The target is a STAS/SEC14 domain-containing protein from Hymenobacteraceae.

Target sequence: MPKTELKKPNGDVFLIAERAPDNSYIHAQWIGIQTLDTVKQGGSLYIEMLEDQPCSRLLNNHKELIGPWDIAQDWIVQYWTPKVMELGLEYMGQVLASGIYGKMSFHQLHQHIGDKFQIKMFEEVAPALEWLLTVDSEKSHLTPTR

Starting design, an 87-residue minibinder: SIFLFLIFSFLMSIFRRRRRRGSGSSSEEIEELIRNFLEHVEYIFSGPLSEDEEEELYREFIEEFPHSVERYERYRRRRRRRRRRED

Folding the sequences together gives this model.
Amino acid sequence: MPKTELKKPNGDVFLIAERAPDNSYIHAQWIGIQTLDTVKQGGSLYIEMLEDQPCSRLLNNHKELIGPWDIAQDWIVQYWTPKVMELGLEYMGQVLASGIYGKMSFHQLHQHIGDKFQIKMFEEVAPALEWLLTVDSEKSHLTPTR
Amino acid sequence: SIFLFLIFSFLMSIFRRRRRRGSGSSSEEIEELIRNFLEHVEYIFSGPLSEDEEEELYREFIEEFPHSVERYERYRRRRRRRRRRED
């Protein structure tokens, strides 16, 4: 399945999710203003993607996310995090939001989940993806292409 | 705190103005953004903050909230331009 777009009732896309062709990572791109409902829908789509086919690497992209989203943090900590850990998430490349309040929401979340799996924060997509694809030296050894 | 009061007053004035204009799709999204900021501000100001930290948060808020609105409005313009090309 190439890209899946989730839309609000007004037609605004709030998430684009895409599995890489070789299944080396999933890219979750969060766009615009988020609510508890949009985070639950997007987080649940990602869970379904892991249930369909395991993938240990997530490129979690907040570059186009607007404003804070603190209302969703309890759901992420208490439901989403244990579920995705069970399903095999090991590495999350986090691309921070451009706006300071979106960044602050993630830093607050990270205080609660930073020890659950490996997370590294970036300002841009390209370095996040580079890290994500090279982070496990054992995986790099098993897939020795550059 | 004077800075918490200033933030709250600013957001509430925008929220009430949007409500008086009625509920459009764009207005509803900006109201949701306002709610997100109110929740964030209430959370942060419930913690231990020095007066300098409160002032810094206020200054960041005054700068960032209009940028958040502008980013949303830019997204909406891009969406309308894409729809016109498809028509």
């Amino acid at each position: 399945m190439p890209k899946t777009e989730l839309k609000k009732p007004n037609g605004d896309v709030f998430l684009i999710a895409e599995r890489a062709p070789d299944n080396s990572y999933i890219h979750a791109q969060w766009i615009g203003i988020q609510t508890l409902d949009t985070v639950k829908q997007g987080g649940s789509l990602y869970i379904e993607m892991l249930e369909d086919q395991p993938c240990s690497r997530l490129l979690n992209n907040h570059k186009e996310l607007i404003g804070p989203w603190d209302i969703a943090q309890d759901w992420i900590v208490q439901y989403w995090t244990p579920k995705v850990m069970e399903l095999g998430l090991e590495y999350m490349g986090q691309v921070l939001a451009s706006g300071i309040y979106g960044k602050m929401s993630f830093h607050q979340l990270h205080q609660h989940i930073g020890d659950k799996f490996q997370i590294k924060m970036f300002e841009e997509v390209a370095p996040a993806l580079e890290w994500l694809l090279t982070v496990d030296s054992e995986k790099s050894h098993l897939t020795p292409t550059r | 705190s004077i800075f918490l009061f200033l933030i709250f007053s600013f957001l509430m004035s925008i929220f009430r103005r949007r409500r008086r204009r009625g509920s459009g799709s764009s207005s509803e999204e900006i109201e949701e953004l306002i709610r997100n900021f109110l929740e964030h501000v209430e959370y942060i100001f419930s913690g231990p903050l020095s007066e300098d930290e409160e002032e810094e948060l206020y200054r960041e808020f005054i700068e960032e909230f209009p940028h958040s609105v502008e980013r949303y409005e830019r997204y909406r313009r891009r969406r309308r331009r894409r729809r016109r090309r498809e028509d």

Each binding outcome below was read from the interface of a predicted structure, so structures and outcomes alike are computed, not measured.

## Variant 1: E32Q and L57Y

For binding to the target, the pair E32Q and L57Y was predicted to be beneficial, by a plain margin. On helix 2 of the binder, Glu32 lay against Ile33 and Thr35 of the target, and Gln32 kept both contacts. On helix 3, the backbone of Leu57 had hydrogen-bonded to the target's Tyr101; Tyr57 instead made only light contact with Tyr101 and Met104. The binder's Tyr72 also gained contact with the target's Ile66. Removing a charge beside Ile33 may have helped, but the two substitutions were not separated. Both were carried forward in the new parent.

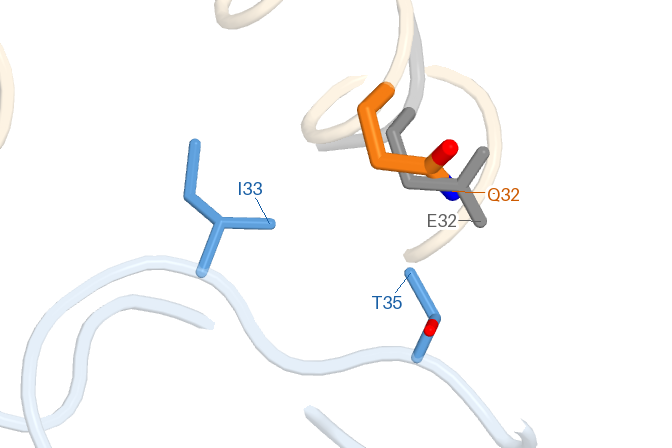
Close-up of E32Q near Ile33 and Thr35 of the target, with the old side chain in gray, the new one in orange and the target's residues in blue. Each close-up shows one of several predicted models, with close polar atoms joined by dashes; the text follows the consensus of the predictions, so the two can differ.

## Variant 2: R17E and Y72M

According to the prediction, the R17E and Y72M variant bound the target far worse than the parent. Arg17, on helix 1 of the binder, had no steady contact with the target. Tyr72, on helix 3, lay against the target's Ile33 and Ile66. The variant was not placed reliably, so its new contacts cannot be read. Methionine is nonpolar but lacks tyrosine's ring, which may matter between two isoleucines; even so, the loss cannot be assigned to either substitution. The parent was kept.

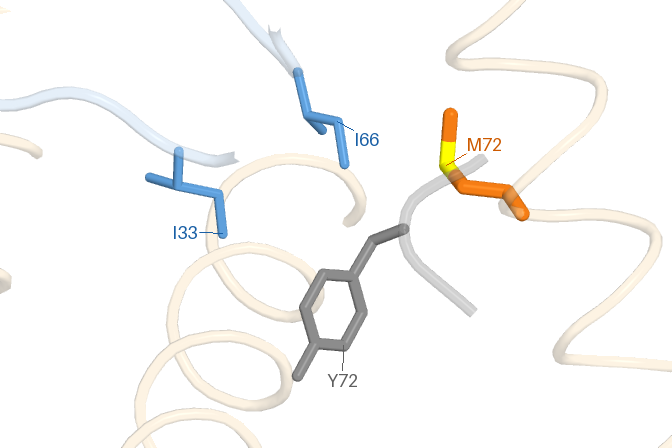
Close-up of Y72M, laid onto the earlier design's pose, with Ile33 and Ile66 of the target.

## Variant 3: Q32R

The next substitution was Q32R, and it was predicted to hurt binding to the target badly. In the parent, Gln32 on helix 2 rested on the target's Ile33 and Thr35. With arginine there, the prediction no longer settled on a dependable arrangement. The likely problem is a full positive charge, on a longer side chain, where the neutral glutamine had met an isoleucine and a threonine. The parent stayed as it was, with Gln32.

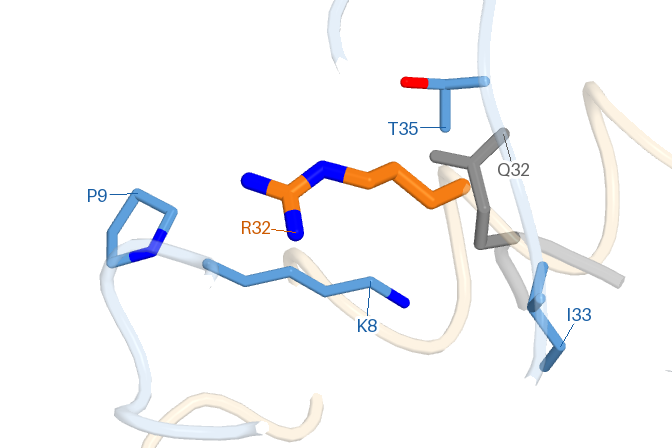
Close-up of Q32R, laid onto the earlier design's pose, with Lys8, Pro9, Ile33 and Thr35 of the target.

## Variant 4: Y72S

The predicted affinity of the Y72S variant, set against the parent, came out far behind. Tyr72 on helix 3 had packed against the target's Ile33 and Ile66, whereas Ser72 only grazed them. Other contacts went too: Gln32 with the target's Ile33, Arg79 with its Asp12, and the salt bridge from the binder's Arg78 to the target's Glu64. Serine is probably too small and polar to fill tyrosine's place beside the isoleucines. This single substitution shows that the position matters in the prediction. Tyr72 was retained.

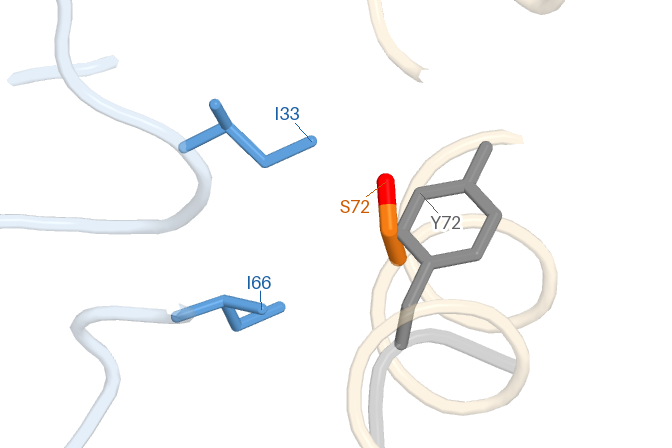
Close-up of Y72S with Ile33 and Ile66 of the target.

## Variant 5: E39F

Next to the parent, the E39F variant was predicted to bind the target better, again by a plain margin. Glu39 on helix 2 had packed against the target's Ile71. Phe39 kept that contact and added one with Asp70, while the binder's Phe61 lost most of its contact with Tyr101. A nonpolar aromatic ring probably suits Ile71 better than a charged carboxylate does. E39F joined E32Q and L57Y in the new parent.

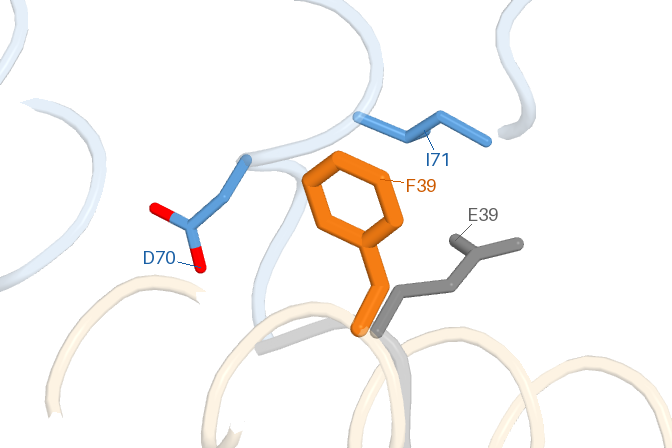
Close-up of E39F with Asp70 and Ile71 of the target.

## Variant 6: I34Y and F61Y

For binding to the target, I34Y together with F61Y was predicted to be strongly detrimental. Ile34 on helix 2 had no steady contact with the target, and Phe61 on helix 3 only brushed Tyr101. The variant's own pose was too uncertain to show what replaced them. With so little contact at either position beforehand, the interface does not explain the size of the drop, and the pair leaves the cause open. The parent was unchanged.

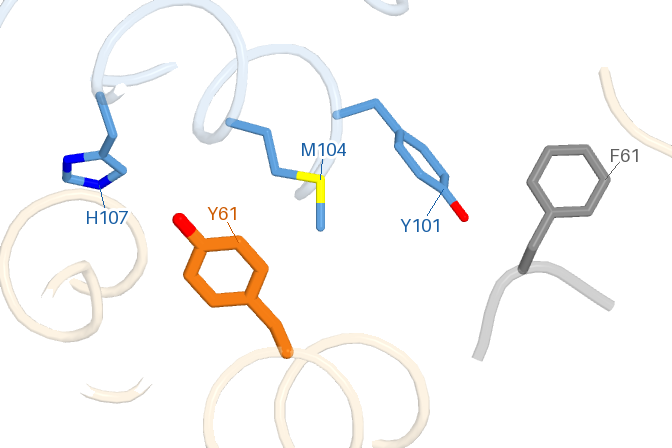
Close-up of F61Y, laid onto the earlier design's pose, with Tyr101, Met104 and His107 of the target.

## Variant 7: R79V

According to the prediction, the R79V variant bound the target far worse than the parent. Arg79 on helix 3 had made slight contact with the target's Gly11, and Val79 made no steady contact at all. The neighboring Arg78 also lost its salt bridge to the target's Glu64. Valine is shorter and uncharged, but the few contacts lost hardly account for so large a fall. Arg79 stayed in the parent.

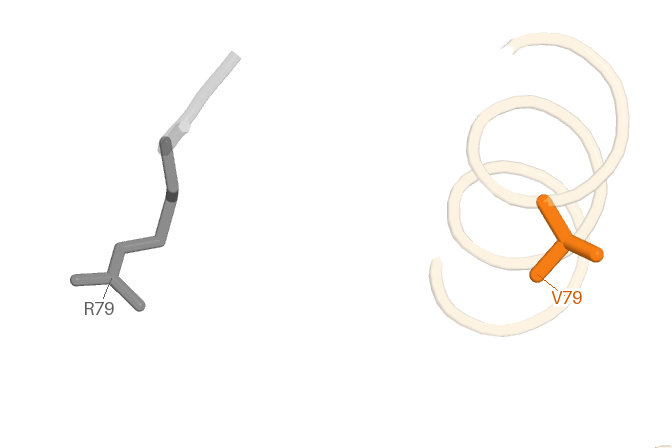
Close-up of R79V, with the old binder laid onto the new pose and no target residue close enough to be drawn.

## Variant 8: E60R and R83K

The next pair was E60R with R83K, and it was predicted to hurt binding to the target severely. Glu60 on helix 3 had packed against the target's Ile100, while Arg83, on the same helix, had no steady contact. No trustworthy pose emerged for the variant. R83K preserves the positive charge, whereas E60R reverses a negative one, which makes E60R the likelier cause, though this pair alone cannot show it. Neither substitution was kept.

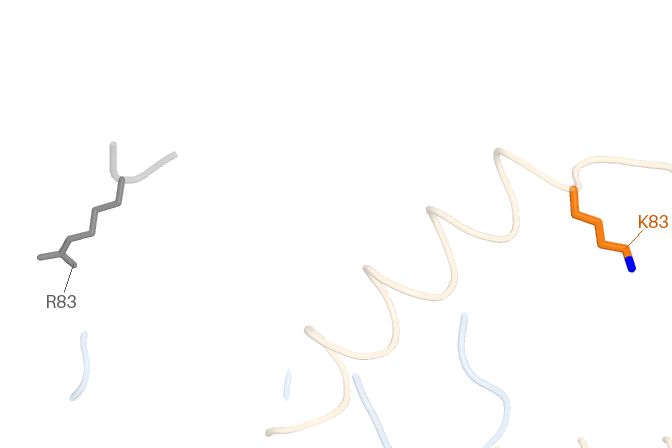
Close-up of R83K, laid onto the earlier design's pose, with no target residue close enough to be drawn.

## Variant 9: E60R

The predicted affinity of the E60R variant, set against the parent, came out far behind. Here the substitution stood alone, so it was sufficient by itself to cause a large loss. Glu60 had touched the target's Ile100; the placement of Arg60 was unreliable. The swap reverses the charge and lengthens the side chain, but a contact with an isoleucine does not reveal which change mattered. Glu60 remained.

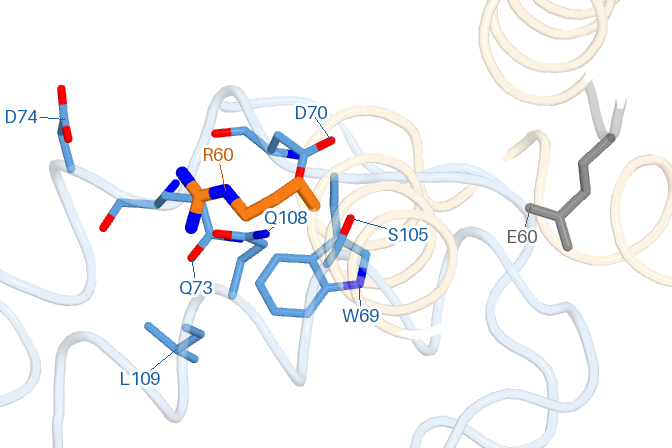
Close-up of E60R, laid onto the earlier design's pose, with Trp69, Asp70, Gln73, Asp74, Ser105, Gln108 and Leu109 of the target.

## Variant 10: E29D

Next to the parent, the E29D variant was predicted to bind the target about equally well. Glu29 on helix 2 had packed against the target's Lys8 and formed a salt bridge with it, despite lying near the like-charged Asp12. Asp29 kept only the proximity to Asp12, probably because its side chain is shorter. Contacts from the binder's Arg71 to Ile66 and from Arg78 to the target's Glu64 also disappeared. Why these losses cost so little is not clear from the contacts. The parent, with Glu29, was kept.

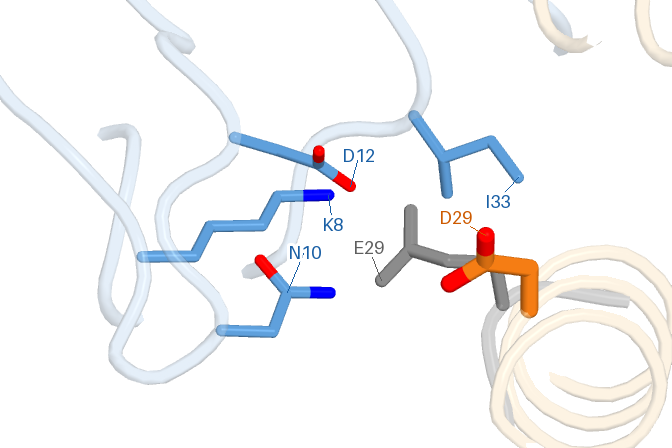
Close-up of E29D with Lys8, Asn10, Asp12 and Ile33 of the target.

## Variant 11: F61L

For binding to the target, F61L was predicted to be strongly detrimental. Phe61 on helix 3 had only a faint contact with the target's Tyr101, and the variant gave no pose firm enough to compare. Leucine is nonpolar too but has no aromatic ring, so the ring may be important. The slight contact with the target does not explain the large effect. Phe61 was retained.

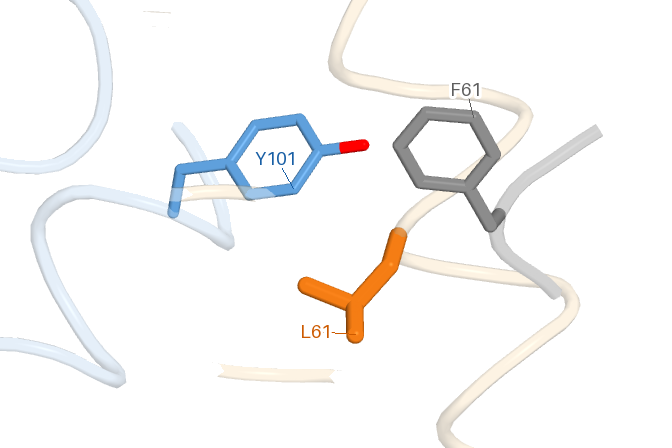
Close-up of F61L with Tyr101 of the target.

## Variant 12: S25D and S27A

According to the prediction, the S25D and S27A variant bound the target far worse than the parent. Both serines sit on helix 2. Ser25 had packed against the target's Asn10, and Ser27 had made no steady contact. The variant's interface could not be resolved with confidence. S25D introduces a negative charge at the contacting position, a plausible source of trouble, but the two substitutions were never tested apart. Both serines stayed.

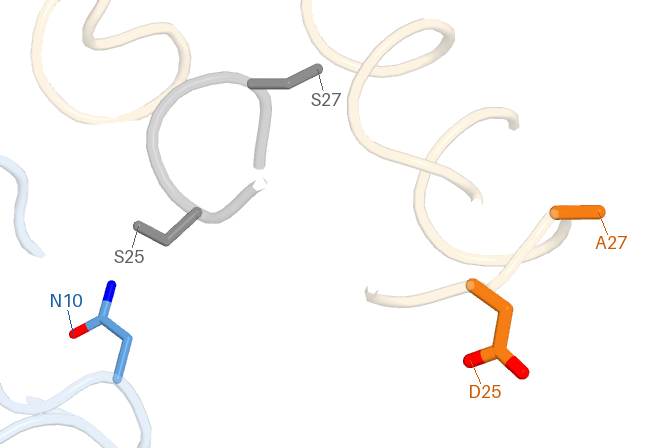
Close-up of S25D and S27A, laid onto the earlier design's pose, with Asn10 of the target.

## Variant 13: F61Y

F61Y was next tested alone, and it was predicted to hurt binding to the target badly. Phe61 had barely met the target's Tyr101, and the position of Tyr61 was not dependable. Tyrosine keeps the ring but adds a polar hydroxyl, so a ring by itself seems not to be enough here. As with leucine, the sparse contacts leave the size of the loss unexplained. The parent kept Phe61.

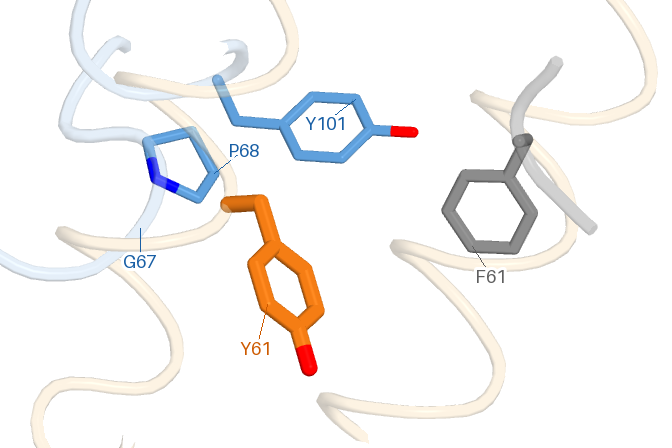
Close-up of F61Y, laid onto the earlier design's pose, with Gly67, Pro68 and Tyr101 of the target.

## Variant 14: E60R and F61Y

The predicted affinity of the E60R and F61Y variant, set against the parent, came out far behind. Glu60 had packed against the target's Ile100, and its neighbor Phe61 had lightly touched Tyr101. Each substitution had already been strongly unfavorable alone, and there was no sign that one compensated for the other. The pose was again too doubtful to read. The parent did not change.

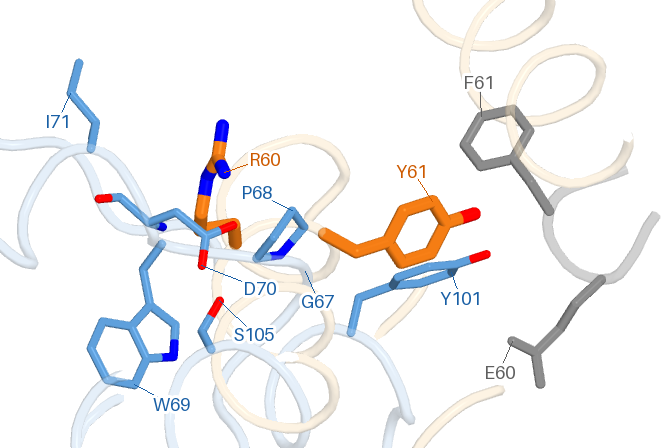
Close-up of F61Y and E60R, laid onto the earlier design's pose, with Gly67, Pro68, Trp69, Asp70, Ile71, Tyr101 and Ser105 of the target.

## Variant 15: N36I and E60Y

Next to the parent, the N36I and E60Y variant was predicted to bind the target far worse. The side chain of Asn36, on helix 2, had hydrogen-bonded to the backbone of the target's Gln34 and Pro68 and also packed against Pro68. Isoleucine's side chain cannot form such hydrogen bonds, which may explain part of the loss. Glu60 had packed against Ile100, and its exchange for tyrosine may have contributed as well. With no reliable pose, the two remain entangled. Asn36 and Glu60 were kept.

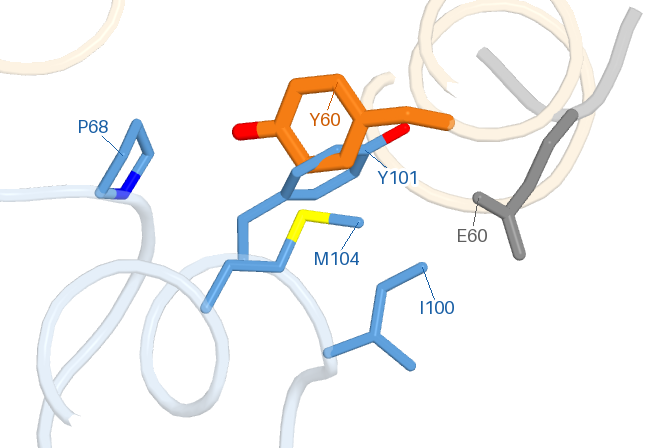
Close-up of E60Y, laid onto the earlier design's pose, with Pro68, Ile100, Tyr101 and Met104 of the target.

## Variant 16: E64R

For binding to the target, E64R was predicted to be strongly detrimental. The binder's Glu64, on helix 3, had packed against the target's Ile100 and Tyr101. Arg64 could not be placed with confidence. The substitution reverses the charge and adds length, and either might disturb this contact, but the recorded neighbors do not tell them apart. The binder's Glu64 stayed in the parent.

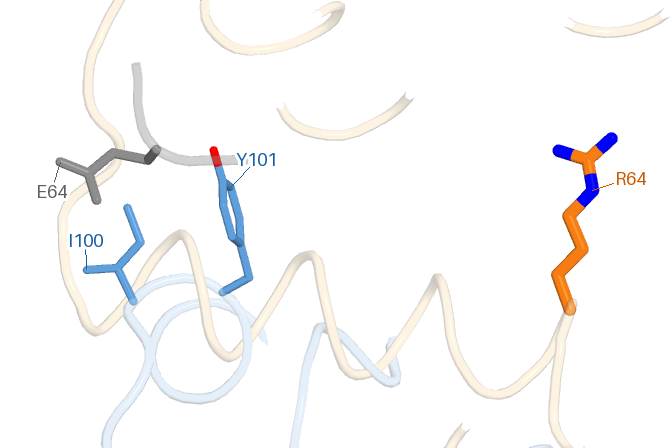
Close-up of E64R, laid onto the earlier design's pose, with Ile100 and Tyr101 of the target.

## Variant 17: L33W and F61M

According to the prediction, the L33W and F61M variant bound the target far worse than the parent. Leu33 on helix 2 had packed against the target's Ile33, and Phe61 on helix 3 had only skimmed Tyr101. The new side chains had no reliably predicted position. Tryptophan is much bulkier than leucine and may not fit, yet Phe61 had also tolerated neither leucine nor tyrosine, so the blame cannot be divided. The parent stood.

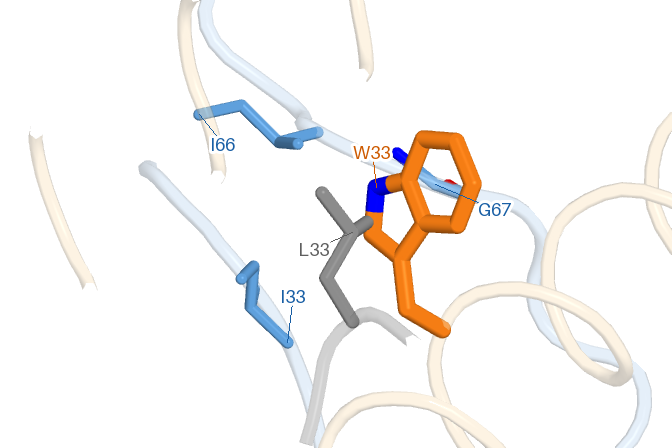
Close-up of L33W with Ile33, Ile66 and Gly67 of the target.

## Final design

The best design overall was the variant 5 parent, which carries E32Q, L57Y and E39F. It was predicted to bind far better than the starting design.

Final design: SIFLFLIFSFLMSIFRRRRRRGSGSSSEEIEQLIRNFLFHVEYIFSGPLSEDEEEEYYREFIEEFPHSVERYERYRRRRRRRRRRED

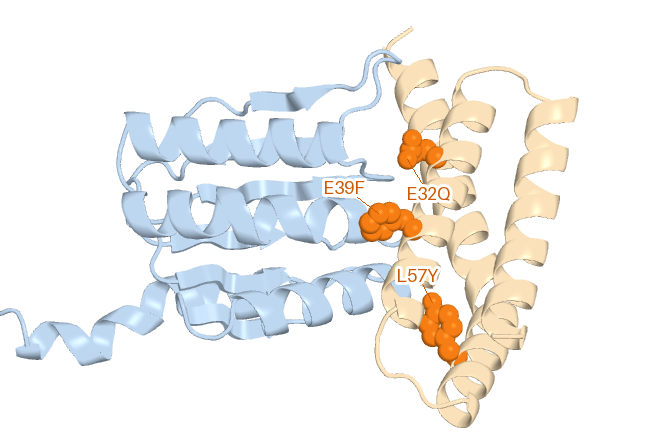
The whole final complex, with the target in pale blue, the binder in pale orange and the side chains that differ from the start as orange spheres.

## What this target favors in a binder

The predictions favor a binder that presents two helices, with nonpolar and aromatic side chains at the target's isoleucines and polar ones at selected points around them. On helix 3, Tyr72 should stay large and aromatic against Ile33 and Ile66: serine alone was far worse, and methionine also failed, though alongside another change. On helix 2, Phe39 suits Ile71 and Asp70 better than glutamate did. Position 32, beside Ile33 and Thr35, favors neutral glutamine over arginine; its advantage over glutamate was seen only together with L57Y.

Phe61 is best left alone, since leucine and tyrosine each caused large predicted losses, for reasons its faint contact with the target does not reveal. Glu60 and Glu64 of the binder, near Ile100, should not become arginine. Arg79 should not become valine, although the contacts do not explain why. Position 29 is more forgiving, as aspartate did about as well as glutamate.

Other advice is more tentative. Asn36, with its hydrogen bonds to the target's backbone, along with Ser25 and Leu33, looks worth keeping, but each was changed only in company with another residue. His40, which hydrogen-bonds to Asp70 and packs against Pro68, Tyr101 and Met104, appears central to the predicted interface but was never varied.